# Side-chain recognition between a minibinder and an acetyltransferase

The target was ribosomal-protein-alanine N-acetyltransferase from Pseudoteredinibacter isoporae, and the binder was a 73-residue miniprotein.

Target sequence: MIVKPLAINHLQALLQFELENRAWFESLIEPRGDDFYTLDGVAAHIGEWVEKVHQGRAYSVLLFDEDVVVARGNLKGISDGSAEVGYRVAQQQGSKGLASLCLSHLISEARNTFKLRELQARVLDNNPASFRVLQKQGFEKFECLPESINIQGQDWNCVGLRKFPL

Starting binder: MITREELKTIFDDIFYELFRLRGKVSSELFMKFIRRFLRLLERKQKAKSQEELDEVHREVEELFREFLEEAAK

This is the structural model for those sequences.
Amino acid sequence: MIVKPLAINHLQALLQFELENRAWFESLIEPRGDDFYTLDGVAAHIGEWVEKVHQGRAYSVLLFDEDVVVARGNLKGISDGSAEVGYRVAQQQGSKGLASLCLSHLISEARNTFKLRELQARVLDNNPASFRVLQKQGFEKFECLPESINIQGQDWNCVGLRKFPL
Amino acid sequence: MITREELKTIFDDIFYELFRLRGKVSSELFMKFIRRFLRLLERKQKAKSQEELDEVHREVEELFREFLEEAAK
């Protein structure tokens, strides 16, 4: 498995990853909308991330198994020694520890490259697997957001977790 | 003779610049340039000969030159 910075050369592989896992991700995470699932939409998405990465405000990588994207990981909102971590893993890879591997990579980059003191994460309470992955890596619940997020006709609470210090 | 790795870097750099400068042209014109860029990206990925790679290289450089001219107006 190889980790690569997000780049426009990955357009087709990223679109395929997001299309193939769309229903799975939309059952656990706020949907991106139909416009995203096109070459134009993913290109714009890559452009926005690359711009923020160039500005030092974000970090974005794809995890490849050969030429196939199997996970993606991000640090966003890099500022004042803190960032929010996010990741997505292909459904077919769910029992292979890729979430933990991706999160470990992001923690290492946050600590060693960006010299952050803290990472935050947000997880909906419909996703106990992600919650467990974060807790095993030293994230602790530090807030319950009062707003719920509606996914597929059901409201789910958002839980904020924090790893501090890194 | 351009290598595949050099061409990847050129495409990454041009894409970043197109996106960074997107506000210098209308949204409609920007989308025309982006779609043209994406067609060249596809041709690059499917290229099977050095001649095809060199041609795509020239075309993406021409695309960027044209975009910069529009952005300067």

The site comprised a target loop and adjoining helix, from Ala7 to Gln12, and a helical surface from Leu39 to His54. The binder met it with two helices, bringing polar groups to target Asn9, Asp40 and Glu51, and hydrophobic groups to the surface between them. All structures and outcomes described here were computed, so they are predictions of binding rather than measurements.

## 1. L41Y

L41Y, in binder helix 2, was predicted to weaken binding greatly. Leu41 had packed against target Ile8, Asn9 and Leu11. Tyrosine lost the last of these contacts, and binder Lys8 and Asp12 lost their hydrogen bonds to target Asn9, suggesting that the larger ring disturbed the fit around the loop.

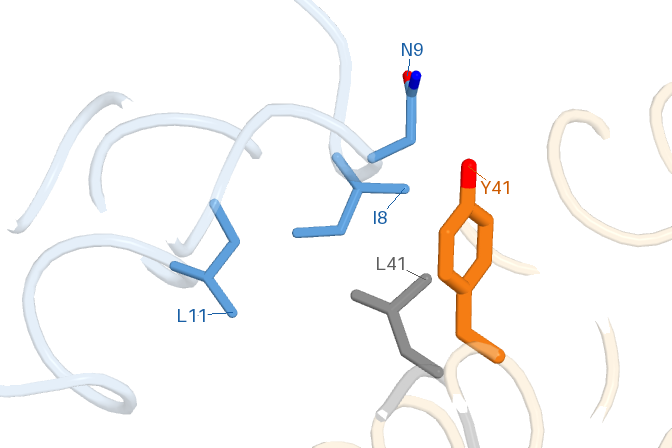
L41Y beside target Ile8, Asn9 and Leu11, with the old side chain gray, the new one orange and target residues blue. Throughout, dashed lines are the polar contacts of just the one model drawn; the text goes by what most predictions agree on, which may be fewer bonds.

## 2. F15R

The predicted effect of F15R, in helix 1, was strongly negative. Phe15 had rested on target Ile8, Ile46 and Gly47, whereas the variant could not be placed reliably. This nonpolar patch probably offered little compensation for burying a charge.

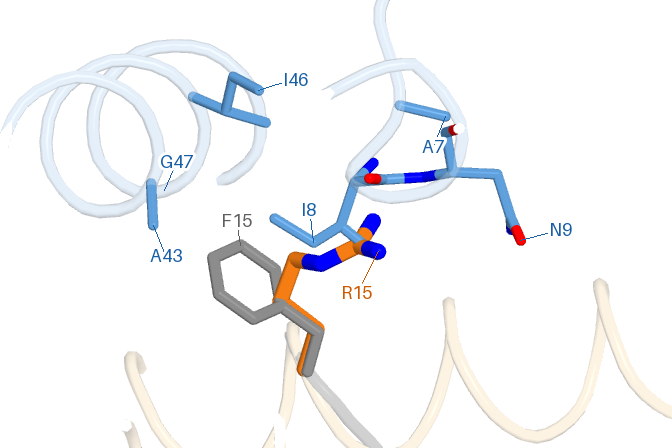
F15R overlaid on the earlier pose, near target Ile8, Ile46 and Gly47.

## 3. D12F/F37L

D12F/F37L was predicted to be highly deleterious. In helix 1, Asp12 had hydrogen-bonded to target Asn9; in helix 2, Phe37 had touched target Ile8. No dependable binding arrangement emerged, and either the lost polar group or the smaller hydrophobe could have been responsible.

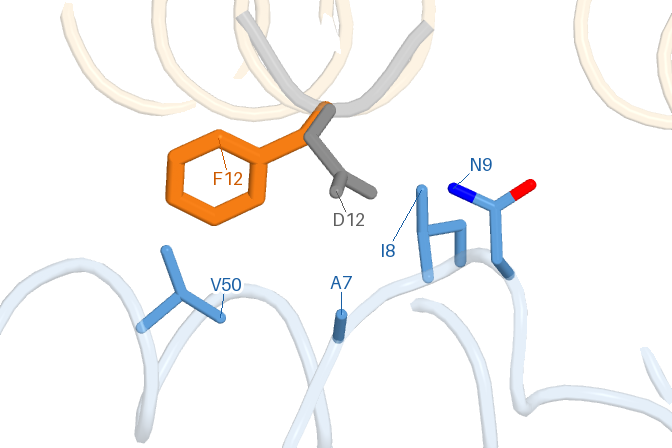
D12F overlaid on the earlier pose, near target Ala7, Ile8, Asn9 and Val50.

## 4. Y16Q

Y16Q was predicted to weaken binding sharply. From helix 1, Tyr16 had lain against target Val50, Glu51 and His54. With glutamine the binder's placement became uncertain, perhaps because a flexible amide could not replace the ring's broad packing surface.

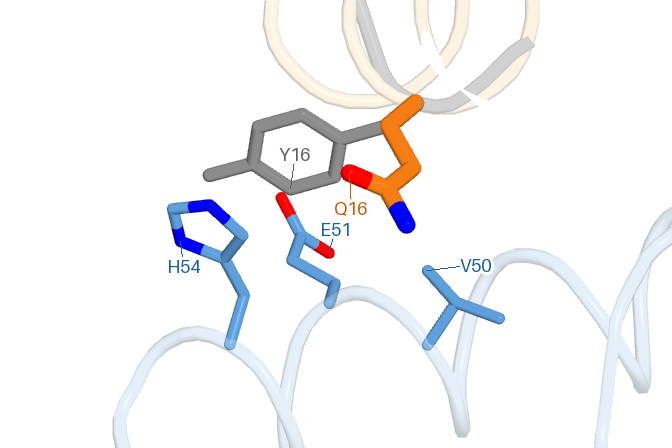
Y16Q overlaid on the earlier pose, near target Val50, Glu51 and His54.

## 5. F15E/M31N

F15E/M31N had a large negative predicted effect. Phe15 had covered the target's isoleucine patch, and Met31 in helix 2 had touched target Asp40; the variant had no convincing pose. As in step 2, a charge at binder position 15 was a plausible cause, although it was not isolated here.

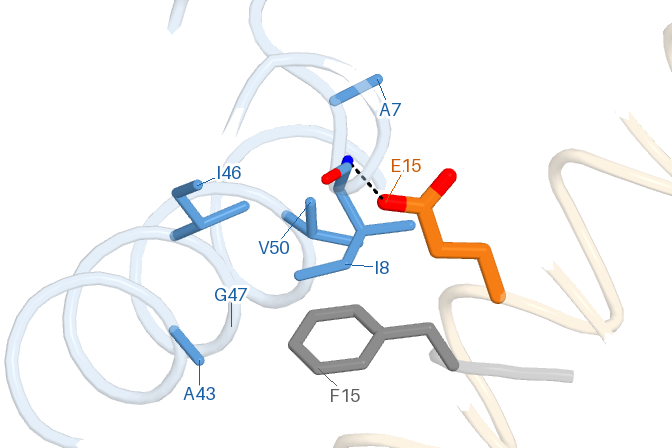
F15E with target Ile8, Ile46, Gly47 and their neighbours.

## 6. Q45S

Q45S was predicted to be neutral. Gln45 in helix 2 had hydrogen-bonded to the backbone of target Asn9, while the shorter serine made no lasting contact. That bond apparently contributed little. The starting sequence remained the best design so far.

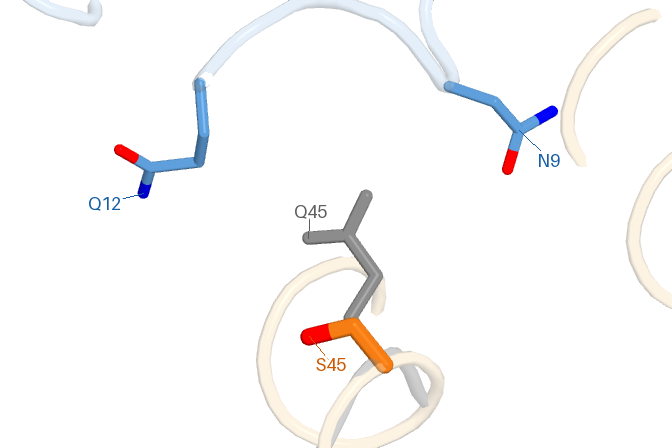
Q45S with target Asn9 and Gln12.

## 7. D12S

D12S was predicted to weaken binding. Both aspartate and serine hydrogen-bonded to target Asn9, so the contacts alone did not explain the difference.

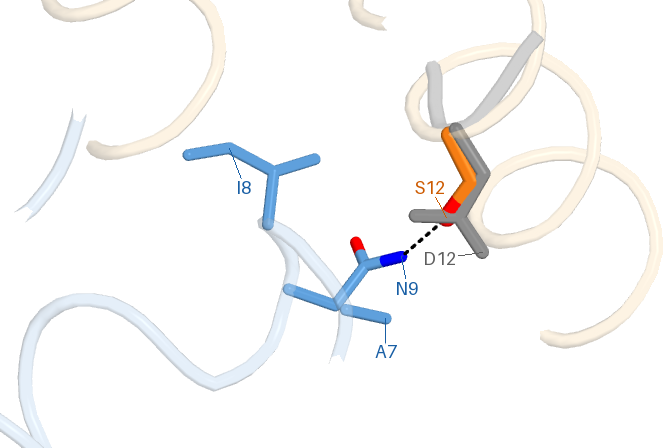
D12S with target Ala7, Ile8 and Asn9.

## 8. F19W

F19W, in helix 1, was predicted to strengthen binding and was carried forward. Phe19 had packed against target Ala44, Gly47 and Glu48. Tryptophan kept these contacts, reached target Glu51 and hydrogen-bonded to the backbone of Gly47. Glycine leaves a helix backbone accessible, which probably suited the larger indole and its NH donor.

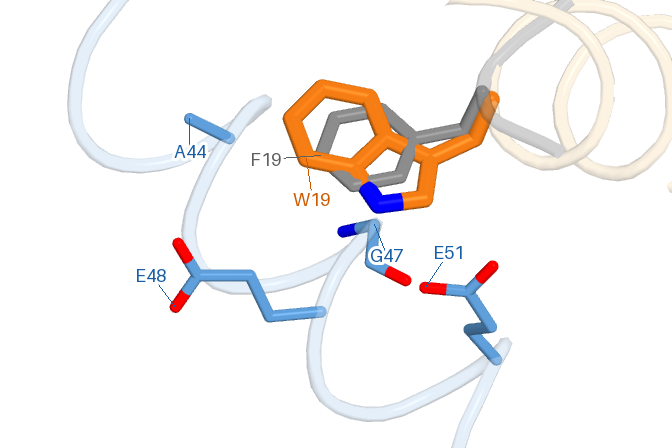
F19W with target Ala44, Gly47, Glu48 and Glu51.

## 9. R35H

Added to the F19W design, R35H was predicted to be neutral and was not retained. Arg35 in helix 2 had packed against target Asp40 and formed a salt bridge with it. Histidine made a hydrogen bond instead, suggesting that the ion pair was dispensable.

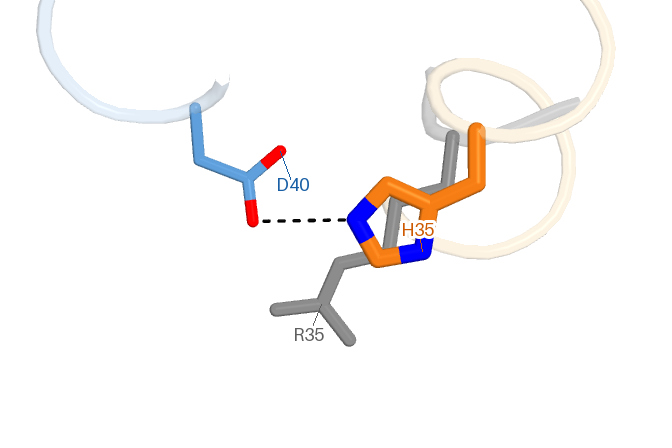
R35H with target Asp40.

## 10. R22G/F37Y

The predicted effect of R22G/F37Y was strongly negative. Arg22 in helix 1 had formed a salt bridge with target Glu51, and Phe37 had contacted target Ile8. The variant could not be positioned with confidence. Charge loss, helix loosening by glycine or a hydroxyl beside a nonpolar surface might each have contributed.

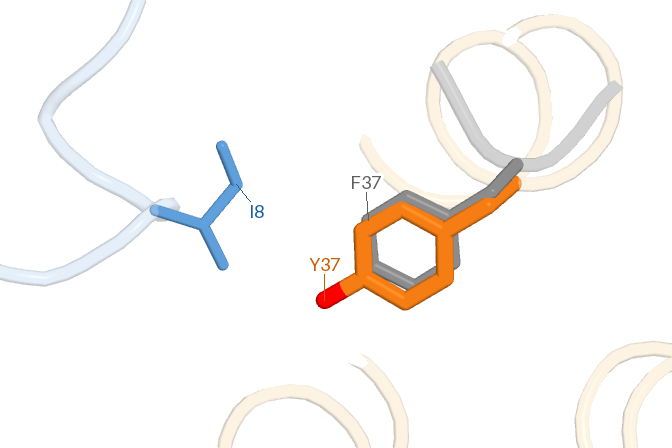
F37Y with target Ile8.

## 11. L41R

L41R was predicted to be severely deleterious. Leucine's packing against target Ile8, Asn9 and Leu11 gave way to an uncertain binding mode. Together with step 1, this suggested a space suited to a compact, nonpolar side chain.

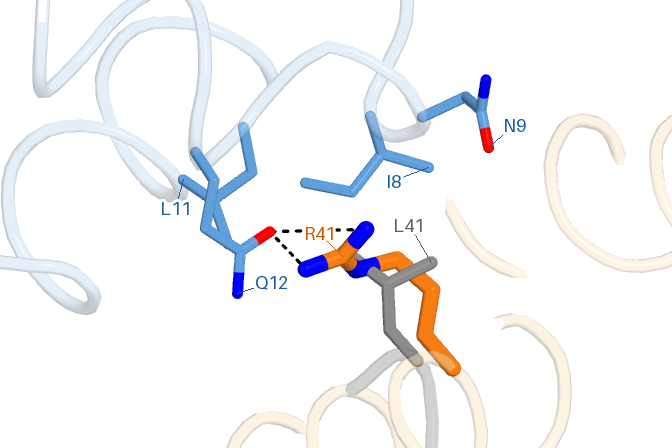
L41R with target Ile8, Asn9, Leu11 and Gln12.

## 12. R35M/F37W

R35M/F37W was predicted to weaken binding greatly. The pair removed the charge facing target Asp40 and enlarged the ring beside target Ile8, leaving no reliable pose. Since step 9 had tolerated loss of the salt bridge, crowding by Trp37 was plausible, but methionine also lacked histidine's hydrogen-bond donor.

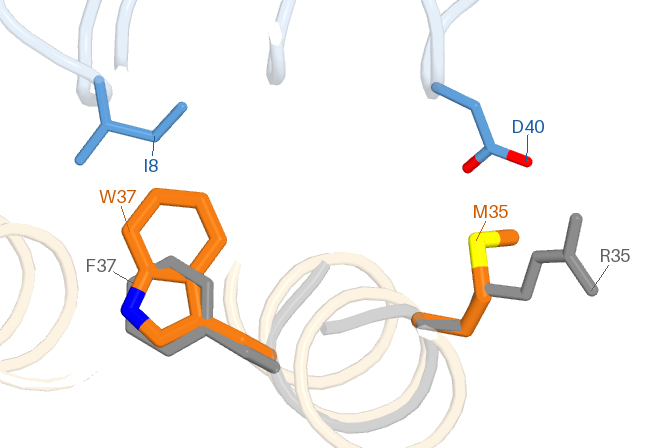
R35M/F37W overlaid on the earlier pose, near target Ile8 and Asp40.

## 13. R35Y

For R35Y, the predicted effect was negative. Tyrosine still packed against target Asp40 but exchanged the salt bridge for a hydrogen bond. Histidine had made that exchange without penalty, so it did not by itself account for the result.

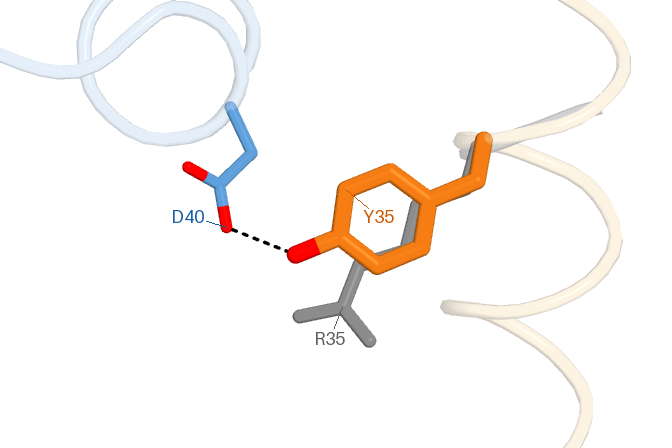
R35Y with target Asp40.

## 14. L38Y/E42P

L38Y/E42P, both in helix 2, was predicted to be highly deleterious. Leu38 had sat against target Leu11 and Ala43, while Glu42 had no persistent partner on the target. The variant's placement was unresolved. Tyrosine may have been too bulky, or proline, which lacks a backbone NH, may have distorted the helix.

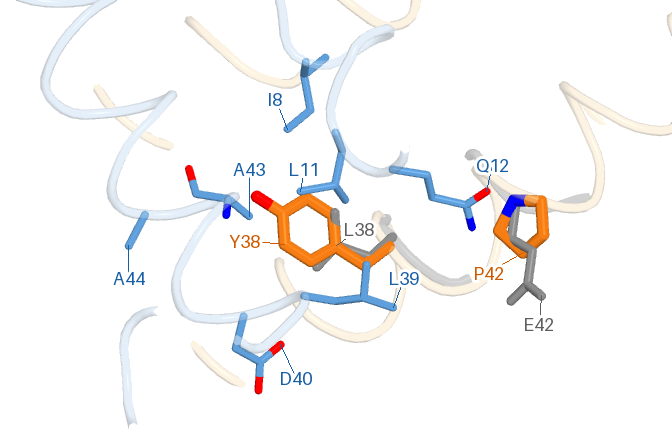
L38Y/E42P overlaid on the earlier pose, near target Leu11, Ala43 and their neighbours.

## 15. D12L

D12L was predicted to be deleterious. Leucine traded the hydrogen bond to target Asn9 for packing against Ala7 and Asn9. Binder Lys8 and Lys44 also lost their hydrogen bonds to that asparagine, and binder Leu41 lost contact with target Leu11. The added nonpolar contact seemed a poor substitute for the polar network.

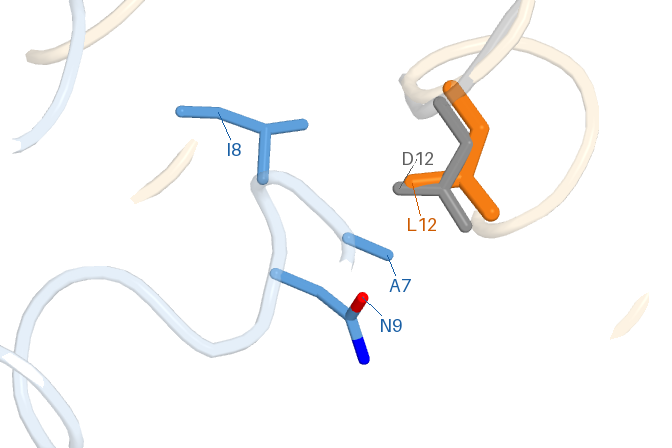
D12L with target Ala7, Ile8 and Asn9.

## 16. R20M

R20M, in helix 1, left predicted binding essentially unchanged. Arginine had only grazed target Glu51; methionine packed against it, and binder Trp19 gained a hydrogen bond to the same glutamate. These additions brought no evident advantage, and the replacement was not kept.

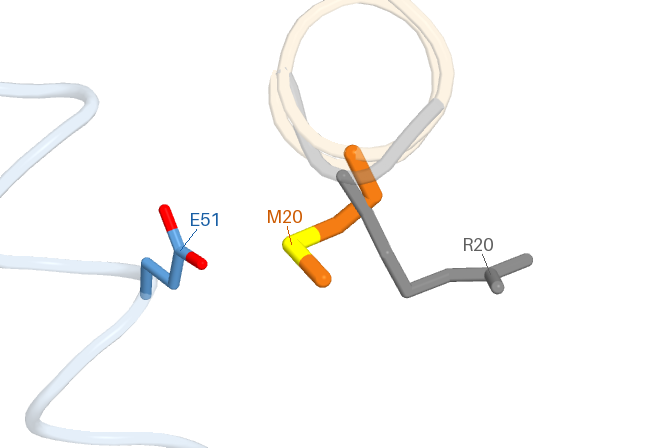
R20M with target Glu51.

## 17. K8Y/D12N

K8Y/D12N, in helix 1, was predicted to be beneficial and joined F19W in the best design so far. Tyr8 preserved lysine's packing and backbone hydrogen bond with target Asn9, and added a hydrogen bond to target His10. Asn12 maintained aspartate's bond to target Asn9, while binder Tyr16 gained one to target His54. The pair seemed to extend the polar network without disrupting it, but neither replacement was tested alone.

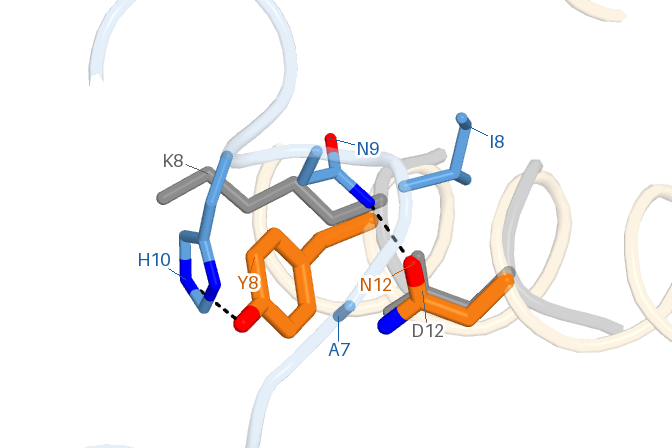
K8Y/D12N with target Ala7, Ile8, Asn9 and His10.

## 18. W19I/L41M

W19I/L41M had a strongly negative predicted effect. Ile19 still touched target Gly47 and Glu51 but lacked the hydrogen bonds that tryptophan by then made to both, and no longer reached target Ala44 or Glu48. Met41 retained target Ile8 and Leu11 but lost Asn9, and binder Tyr16 lost its bond to target His54. Removing the indole probably mattered, though its share could not be separated.

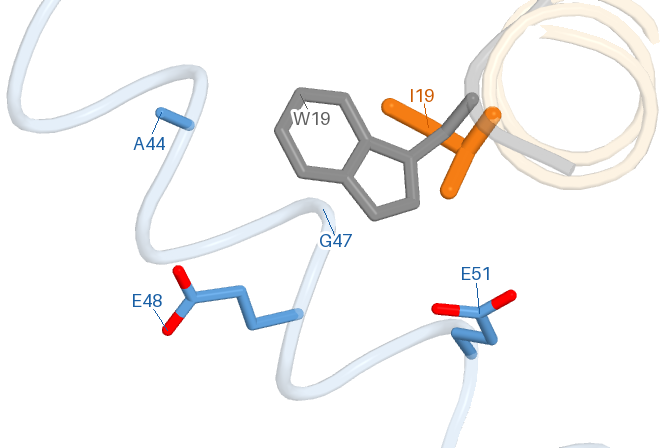
W19I with target Ala44, Gly47, Glu48 and Glu51.

## 19. R35Y

R35Y, now added to K8Y/D12N/F19W, was predicted to be neutral and was not adopted. Tyrosine again packed against target Asp40 with a hydrogen bond in place of the salt bridge, and binder Tyr16 lost its bond to target His54. The contacts did not reveal why the outcome was milder than in step 13.

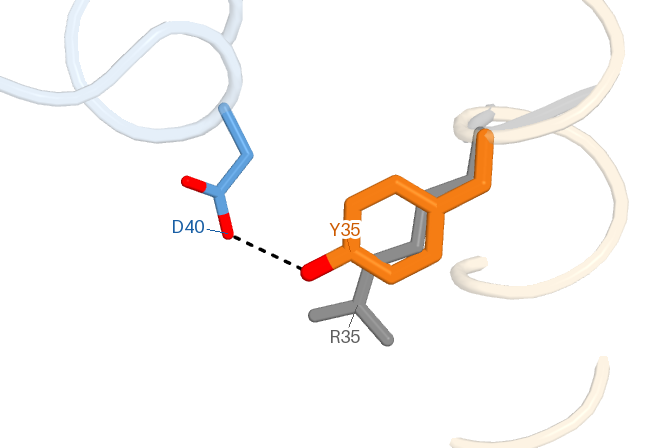
R35Y with target Asp40.

## The resulting design

The best design overall carried K8Y/D12N/F19W. It was predicted to bind much more strongly than the starting binder, through a confidently modelled interface.

Final binder: MITREELYTIFNDIFYELWRLRGKVSSELFMKFIRRFLRLLERKQKAKSQEELDEVHREVEELFREFLEEAAK

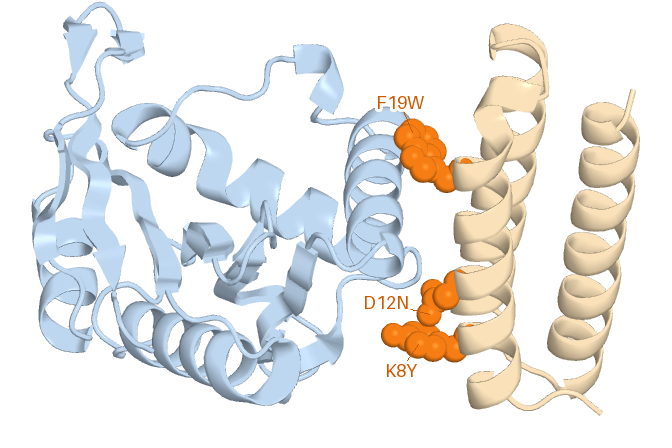
The final complex, with the target pale blue, the binder pale orange and the side chains changed by K8Y/D12N/F19W as orange spheres.

## What this target wants from a binder

Along the target helix, the predictions favored aromatic side chains from binder helix 1: Phe15 on the isoleucine patch, Tyr16 against target Val50 and His54, and Trp19 over target Gly47. Tryptophan, combining a broad face with a hydrogen-bond donor, gave the only predicted gain traceable to a single replacement. Binder helix 2 completed the nonpolar contact with Phe37, Leu38 and Leu41 around target Ile8 and Leu11.

At target Asn9 and His10, the favored arrangement was binder Tyr8 together with the short, polar Asn12. Binder Arg22 and Arg35 paired with target Glu51 and Asp40, although histidine served about as well at position 35. Binder positions 20 and 45 each tolerated the one replacement tried.

The predictions argued against a charge at binder position 15, glutamine in place of the ring at 16, tyrosine or arginine at 41, and serine or leucine at 12. Every change to Phe37 or Leu38, and each helical glycine or proline introduced, also accompanied a large predicted loss, but these came only in paired replacements and are less certain warnings.